The target is an EthD domain-containing protein.

Target sequence: MIKVSVMYPNAQGVSFDHDYYKTTHMPLVKSKMGNALHHYTVDKGLAGGAGDAPAFVAMGHLLVDSVEAFQAAFGPHAKEIMADIPNYTNASPVIVISEVTVEKG

Starting nanobody, numbered sequentially along the chain rather than by an antibody scheme: EVQLLESGGGEVQPGGSLRLSCAASGFTVSSRIMSWYRQAPGKQREWVSTIFSFGATYYAESVKGRFTISRDNAKNTLYLQMSSLRAEDTAVYYCATGTNILAFGTPDGQDYWGQGTLVTVKP

Predicted complex (target, then binder):
């Protein structure tokens, strides 16, 4: 199981439409990836660890079986999905792909 | 100016081996996502393998266990070691690079391409 984290930096001049992101963009991603996308979260930044502004204004996290499964499901739609980004933000995302080594409920 | 130059293609018998090279200039191979693709006659260009800047490697299912992607940072060169070659591996092989990890393995997501090198596996 891997996680793809798409994190939008919080910086001066950044705008972010959280409603569009959660109601339009992320459902678009799920519709294109289908069952390969096990689940996702849509996060709104609340605070940094020192009580300061959060480093990221928003994040999306995608859980997928493997890096190869992610490529097969997301890759063919990547151009369309990334072309939607300007509809909700002027930020450039920071992207991390992680192995989920432990998941506890 | 970014340039990618493939070499090492040729004819080989089934079960044989070849090593492809891709000499890079204008950037450091260890600083980018580097990939191999191939295109058989009459088919679309398909992803073969990728090495990320930190060294992790990924393979298409059709070549997993038979092909190995690697690089030599001192020579600024990407490699594809191919073994147990089959007729369906006959194709023009391309190296490519892009900066968008979300689009790796997708031809449209690549910024620069080499000219290609032909691999023919004889019947």
């Amino acid at each position: 199981m891997i996680k793809v984290s798409v994190m939008y930096p919080n910086a001066q001049g950044v705008s972010f439409d959280h409603d569009y992101y959660k109601t339009t963009h992320m459902p678009l991603v799920k519709s294109k990836m289908g069952n390969a996308l096990h689940h996702y979260t849509v996060d709104k930044g609340l605070a940094g660890g020192a009580g300061d502004a959060p480093a990221f204004v928003a994040m999306g996290h995608l859980l997928v079986d493997s890096v190869e499964a992610f490529q097969a499901a997301f890759g063919p739609h990547a151009k369309e999905i990334m072309a939607d980004i300007p509809n909700y933000t002027n930020a450039s995302p920071v992207i991390v792909i992680s192995e989920v080594t432990v998941e506890k409920g | 100016e970014v340039q990618l130059l493939e070499s090492g293609g040729g004819e080989v018998q089934p079960g044989g081996s070849l090593r492809l090279s891709c000499a890079a200039s204008g950037f450091t191979v260890s600083s980018r996502i580097m990939s191999w693709y191939r295109q058989a006659p009459g088919k679309q260009r398909e992803w073969v393998s990728t090495i990320f800047s930190f060294g992790a490697t990924y393979y298409a299912e059709s070549v997993k266990g038979r092909f190995t992607i690697s690089r030599d940072n001192a020579k600024n060169t990407l490699y594809l070691q191919m073994s147990s070659l089959r007729a369906e591996d006959t194709a023009v092989y391309y190296c490519a690079t892009g900066t968008n990890i979300l689009a790796f393995g997708t031809p449209d997501g690549q910024d620069y391409w080499g000219q290609g090198t032909l691999v023919t596996v004889k019947p």

Every structure and outcome here is a computed prediction, and none is a lab measurement.

Round 1 makes the edit Y59R in the binder's CDR2 loop, and it comes out ahead in the prediction. The original tyrosine only grazes E68, an acidic residue in a helical part of the target. Arginine brings a long, positively charged side chain and forms a salt bridge with it. The binder's framework residue K64 loses its own salt bridge to that glutamate, so the target has in effect changed partners, and the result suggests that position 59 is the better place to supply the charge. Y59R goes into the working design.

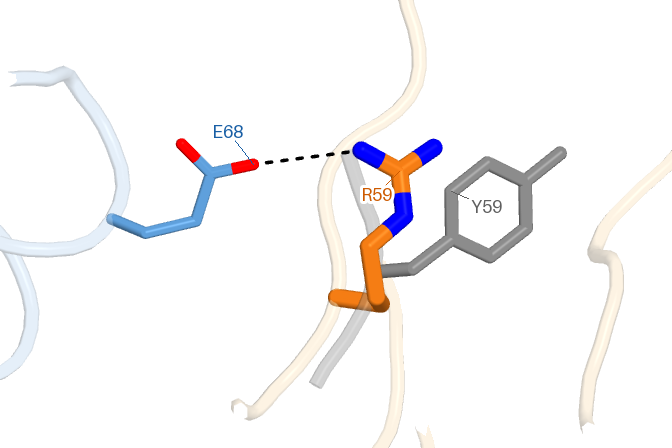
Y59R beside target E68, with the old side chain in gray, the new one in orange and the target in blue. In every panel, a dashed line is a polar contact in that particular model; only those that persist from model to model count as bonds in the text.

Round 2 tries F54T, also in CDR2, and the edit is predicted to be helpful. It replaces a large aromatic side chain with a small polar one. Neither residue keeps up a contact with the target, so the contacts don't explain the gain. The working design now carries F54T and Y59R.

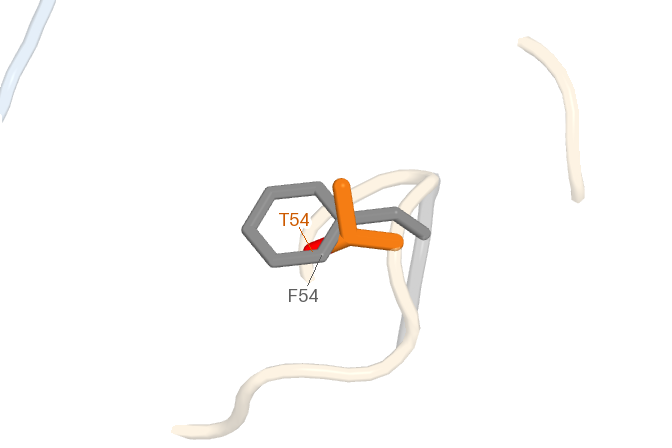
F54T, with no target residue near enough to be drawn.

Round 3 pairs R59Y with N100S in CDR3, and the variant ranks lower. Restoring the tyrosine undoes the earlier exchange: position 59 again only brushes target E68, and the salt bridge returns to binder K64. Binder N100 sits at the fringe of target M82 and I95, while serine keeps just the faint contact with M82. Losing the arginine is a plausible cause given round 1, though N100S may contribute too. Neither edit is kept.

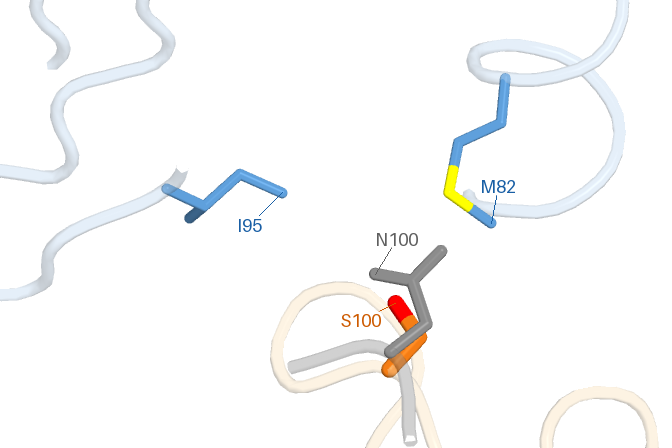
N100S, shown with target M82 and I95.

In round 4, two CDR3 edits, L102M and G105F, together underperform in silico. In the working design, binder L102 nestles against a hydrophobic patch made of target F70, F74, M82 and I95, and binder G105 hydrogen bonds through its backbone to target Q71. In the variant, the binder shifts. The new phenylalanine takes over target F70, F74 and I95 and also reaches I97, leaving the methionine with only M82. The backbone hydrogen bond to Q71 now comes from binder F104, and binder T106 settles against target A78.

The patch is still covered, but apparently in a less favorable arrangement. The two edits can't be judged separately, and both are dropped.

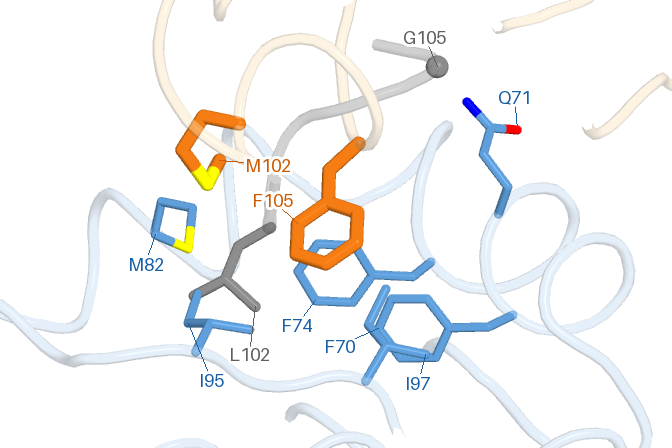
G105F and L102M among target F70, Q71, F74, M82, I95 and I97, with the old binder laid onto the new pose.

Round 5 tests Y58N in CDR2, which is predicted to be very harmful. The tyrosine rests against target V67 and E68. With asparagine there, the prediction no longer settles on a reliable placement for the binder, so there are no new contacts to read. One possibility is that a short polar amide makes a poor neighbor for the nonpolar valine. The working design stays as it is.

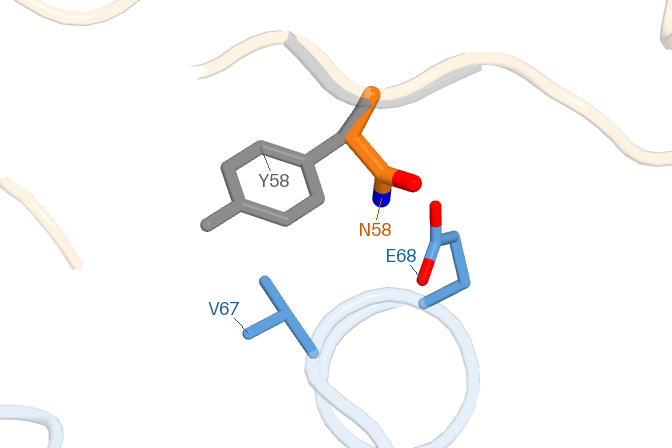
Y58N near target V67 and E68, with the variant laid onto the earlier design's pose.

Round 6 makes the single edit L102F, and it comes out behind in the prediction. Phenylalanine keeps all of the leucine's partners on the target (F70, F74, M82 and I95) and extends to V6 as well. Touching more of the target is not the same as fitting it better. A rigid, flat ring may suit the shape of this patch less well than the smaller, branched leucine, which stays.

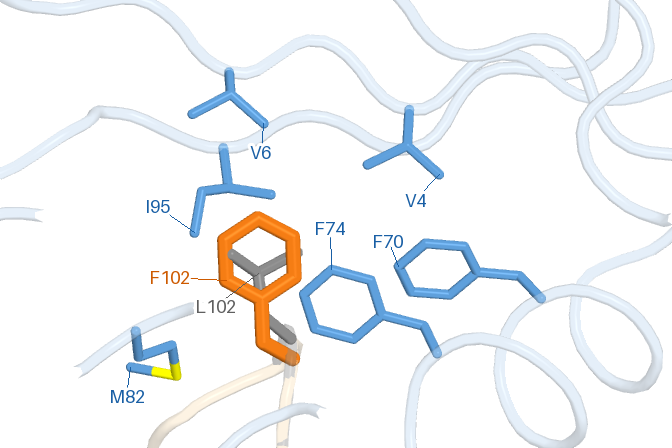
L102F surrounded by target V4, V6, F70, F74, M82 and I95.

Round 7 combines Y58G in CDR2 with A103E in CDR3, and the pair outperforms the working design in silico. Binder A103 only skims target A78 and M82. The longer glutamate lies along target K79 and M82, and its negative charge forms a salt bridge with the lysine. At position 58, glycine gives up most of the tyrosine's contact with target V67 and E68. Meanwhile binder R59 adds a backbone hydrogen bond to E68, and binder F104 gains contact with target F70.

The new salt bridge is an appealing explanation, but removing the side chain at 58 may also let the neighboring backbone sit more favorably, in a way asparagine does not. Since the edits arrive together, neither can take the credit alone. Both join F54T and Y59R in the working design.

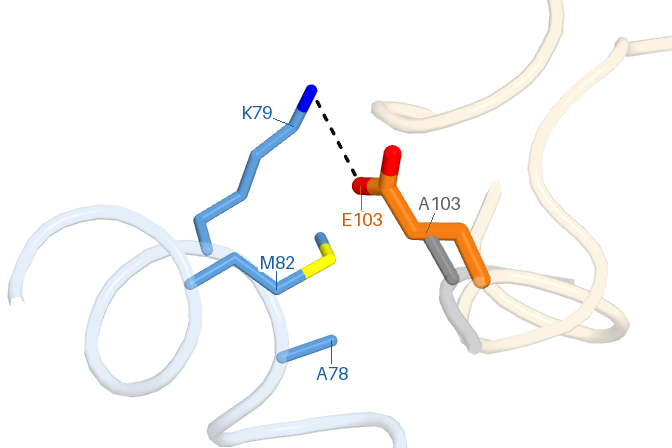
A103E alongside target A78, K79 and M82.

Round 8 brings N100G and F104R into CDR3, and the result ranks far lower. Binder F104 is central to the interface, lying against target V67, F70 and Q71 on the helical side and I97 on a strand, whereas binder N100 has only glancing contact with target M82 and I95. The variant has no dependable docked position. Putting a charge into the phenylalanine's largely hydrophobic surroundings is probably costly, and glycine could also loosen the loop. Both edits are discarded.

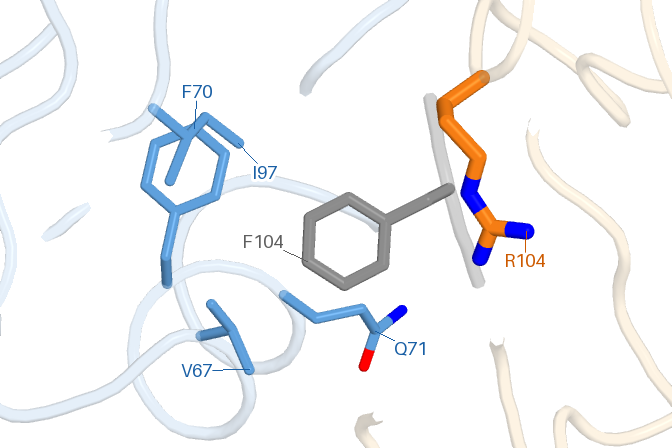
F104R with target V67, F70, Q71 and I97, the variant laid onto the earlier design's pose.

Round 9 tries N100I alone, and it falls far behind in the prediction. Because the asparagine is close to target M82 and I95, a hydrophobic replacement might seem a natural match, yet the binder can no longer be placed with confidence. The asparagine's slight contacts don't account for so large a drop. It may help CDR3 hold its shape, since asparagine can adopt backbone conformations that are difficult for the beta-branched isoleucine. N100 remains.

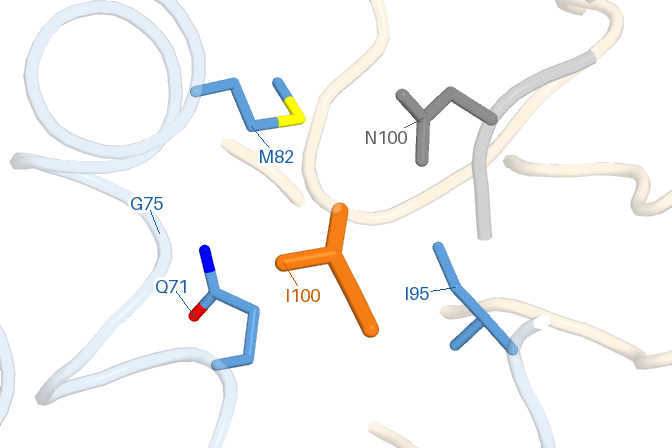
N100I near target Q71, G75, M82 and I95, with the variant laid onto the earlier design's pose.

Round 10 repeats L102F, now in a binder carrying G58 and E103, and the edit is again predicted to be harmful. As before, the ring adds target V6 to the leucine's contacts with F70, F74, M82 and I95. Seeing the same result in two backgrounds strengthens the inference that the preference for leucine comes from local fit. The working design is unchanged.

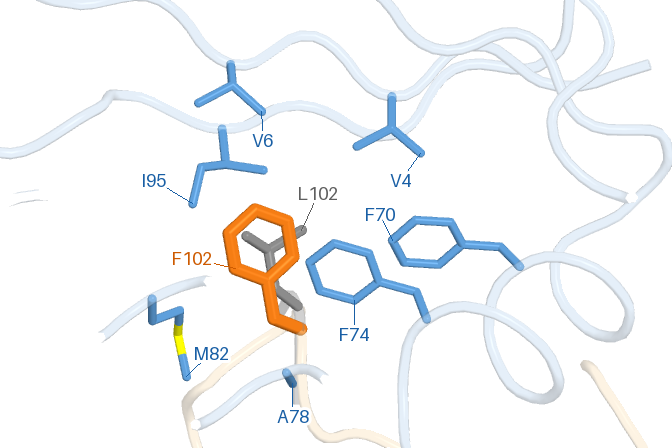
L102F amid target V4, V6, F70, F74, A78, M82 and I95.

In round 11, the CDR3 edit G109A ranks lower. The glycine lightly touches target K79, while alanine has no lasting contact with the target. Elsewhere in the loop, binder T106 loses its contact with target G75, and binder E103 gains one with target A78. These knock-on changes suggest that even an added methyl group can alter how CDR3 lies against the target. The glycine is kept.

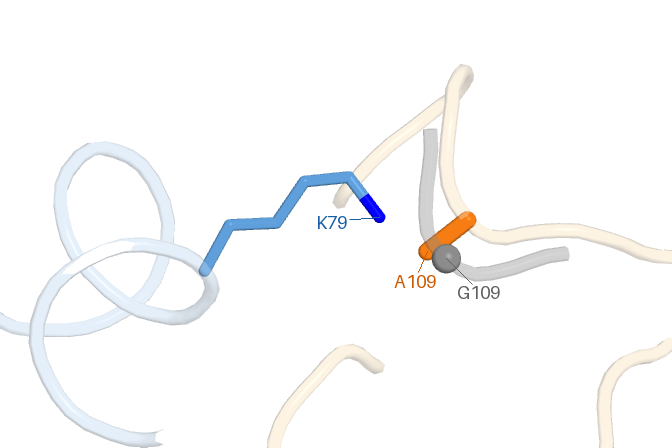
G109A, shown with target K79.

Round 12 changes two CDR2 neighbors, G58K and R59Q, and the variant underperforms badly in silico. In the working design, binder R59 holds target E68 through both a salt bridge and a backbone hydrogen bond, and binder G58 just skirts target V67 and E68. The variant yields no trustworthy pose. Glutamine cannot form a salt bridge, and a positive charge one position earlier evidently does not make up for it. Lysine may also crowd the space that glycine leaves open. Neither edit carries forward.

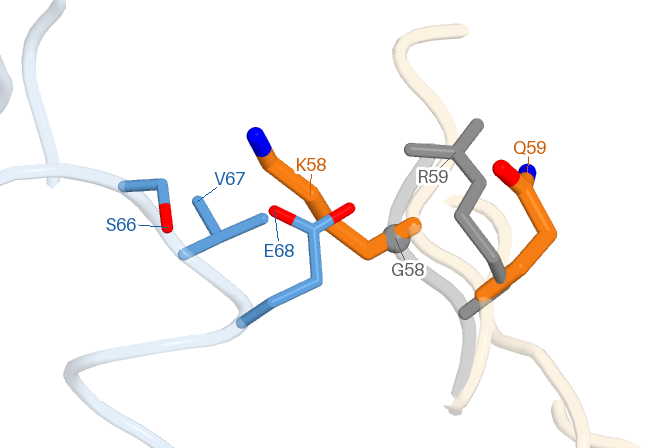
G58K and R59Q beside target S66, V67 and E68, with the variant laid onto the earlier design's pose.

Round 13 tests E103W, which is predicted to be harmless, ranking about level with the working design. Tryptophan gives up the salt bridge to target K79, but it still lies against K79 and M82 and also covers A78. Binder T106 trades its packing against target G75 for a hydrogen bond to that residue's backbone. A negative charge therefore seems optional at position 103, perhaps because broader packing can compensate for it. With no clear gain, the working design retains E103.

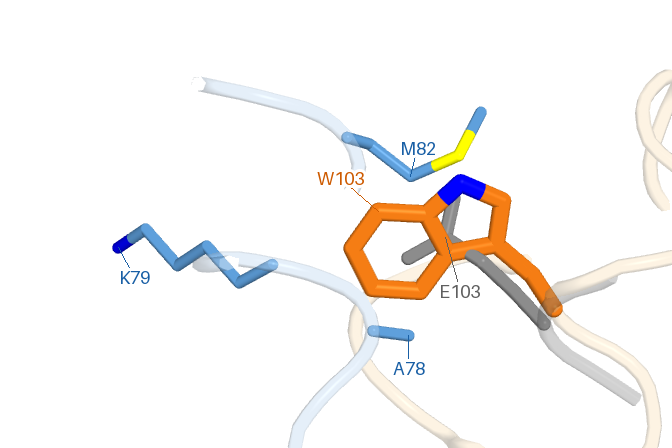
E103W next to target A78, K79 and M82.

Round 14 puts E103G at the same position, and it ranks far lower. Both the salt bridge and the packing against target K79 and M82 disappear, leaving a faint contact with A78, and the binder shifts on the target. Read alongside the glutamate and tryptophan results, this suggests that position 103 does best with a side chain long enough to reach K79 and M82. Glycine's flexibility may add to the cost. The edit is not kept.

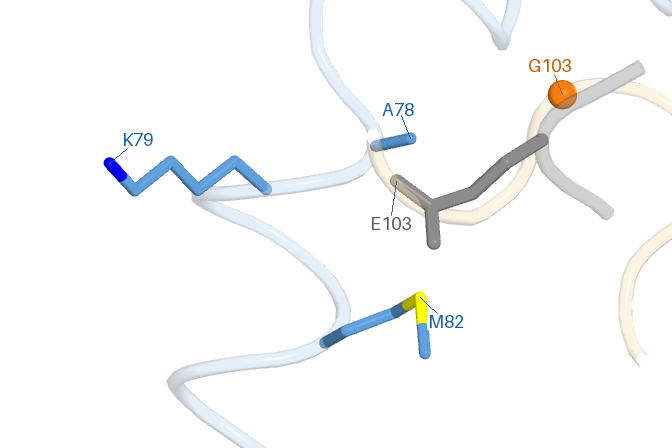
E103G with target A78, K79 and M82.

Round 15 combines G58L with N100S, a pair predicted to be strongly harmful. Despite its size, the leucine finds no stable contact with the target, and the serine only grazes target M82. The larger changes lie elsewhere: binder R59 loses both its salt bridge and its backbone hydrogen bond to target E68, and binder I101 comes away from target I97. Binder W47 picks up target V67 and binder E61 makes a backbone hydrogen bond to E68, but these apparently fall short as replacements.

Leucine may be disturbing the arginine next door, although the serine's share of the loss is unknown. Both edits are set aside.

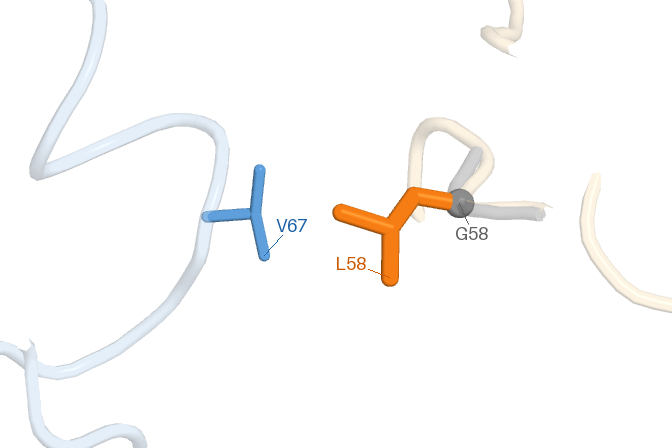
G58L near target V67, with the old binder laid onto the new pose.

Round 16 makes the edit F104W, and it comes out far behind in the prediction. Locally, tryptophan keeps the phenylalanine's contacts with target V67, F70, Q71 and I97 and adds a hydrogen bond to the backbone of V67. Binder W47 also gains contact with target E68, and binder E103 with target A78. However, packing is lost along CDR3: binder I101, E103 and T106 lose their hold on target I97, M82 and G75, respectively. The larger ring seems to fit only at its neighbors' expense, so F104 stays.

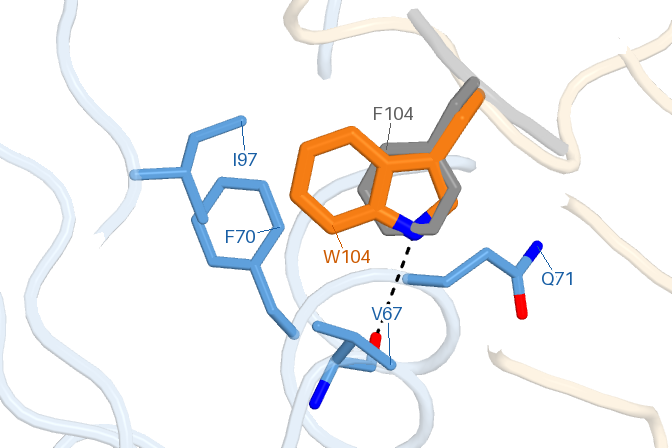
F104W among target V67, F70, Q71 and I97.

The best design overall is the working design from round 7, carrying F54T, Y58G, Y59R and A103E. It ranks far higher than the starting nanobody, and its interface is predicted with moderate confidence.

Final sequence: EVQLLESGGGEVQPGGSLRLSCAASGFTVSSRIMSWYRQAPGKQREWVSTIFSTGATGRAESVKGRFTISRDNAKNTLYLQMSSLRAEDTAVYYCATGTNILEFGTPDGQDYWGQGTLVTVKP

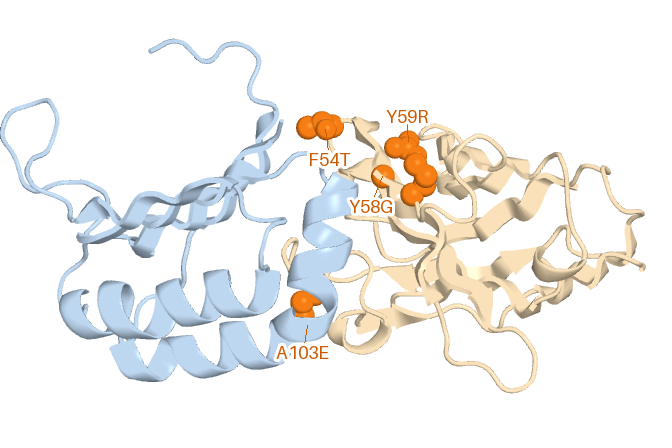
The whole final complex, with the target in pale blue, the binder in pale orange and the side chains that differ from the start as orange spheres.

Against this target, the predictions favor a closely fitted hydrophobic center in CDR3. Binder I101 covers the target's strand residues I95 and I97, binder L102 sits against target F70, F74, M82 and I95, and binder F104 spans target V67, F70, Q71 and I97. Leucine at 102 and phenylalanine at 104 are the best of the side chains tried, and larger aromatic replacements rank lower even when they add contacts. Around this center, binder W47 and the backbone of G105 engage target Q71, while binder T106 rests on target G75.

The predictions also favor partners for the target's charged residues on either side. Target E68 is best served by arginine at binder position 59, with glycine beside it at 58 in the best combination tried. Target K79 and the nearby M82 call for a substantial side chain at binder position 103, where glutamate and tryptophan do about equally well. Away from the contacts, threonine is preferred to phenylalanine at binder position 54.

The binder edits to avoid, by these predictions, are enlarging 102 or 104, stripping the side chain from 103 and putting asparagine at 58. Removing R59, adding lysine or leucine at 58, placing a charge at 104 and adding bulk at 105 are also suspect, though each appears only alongside another edit. Finally, binder N100 and G109 are best left alone: they hardly touch the target, yet every variant that replaces either one ranks lower.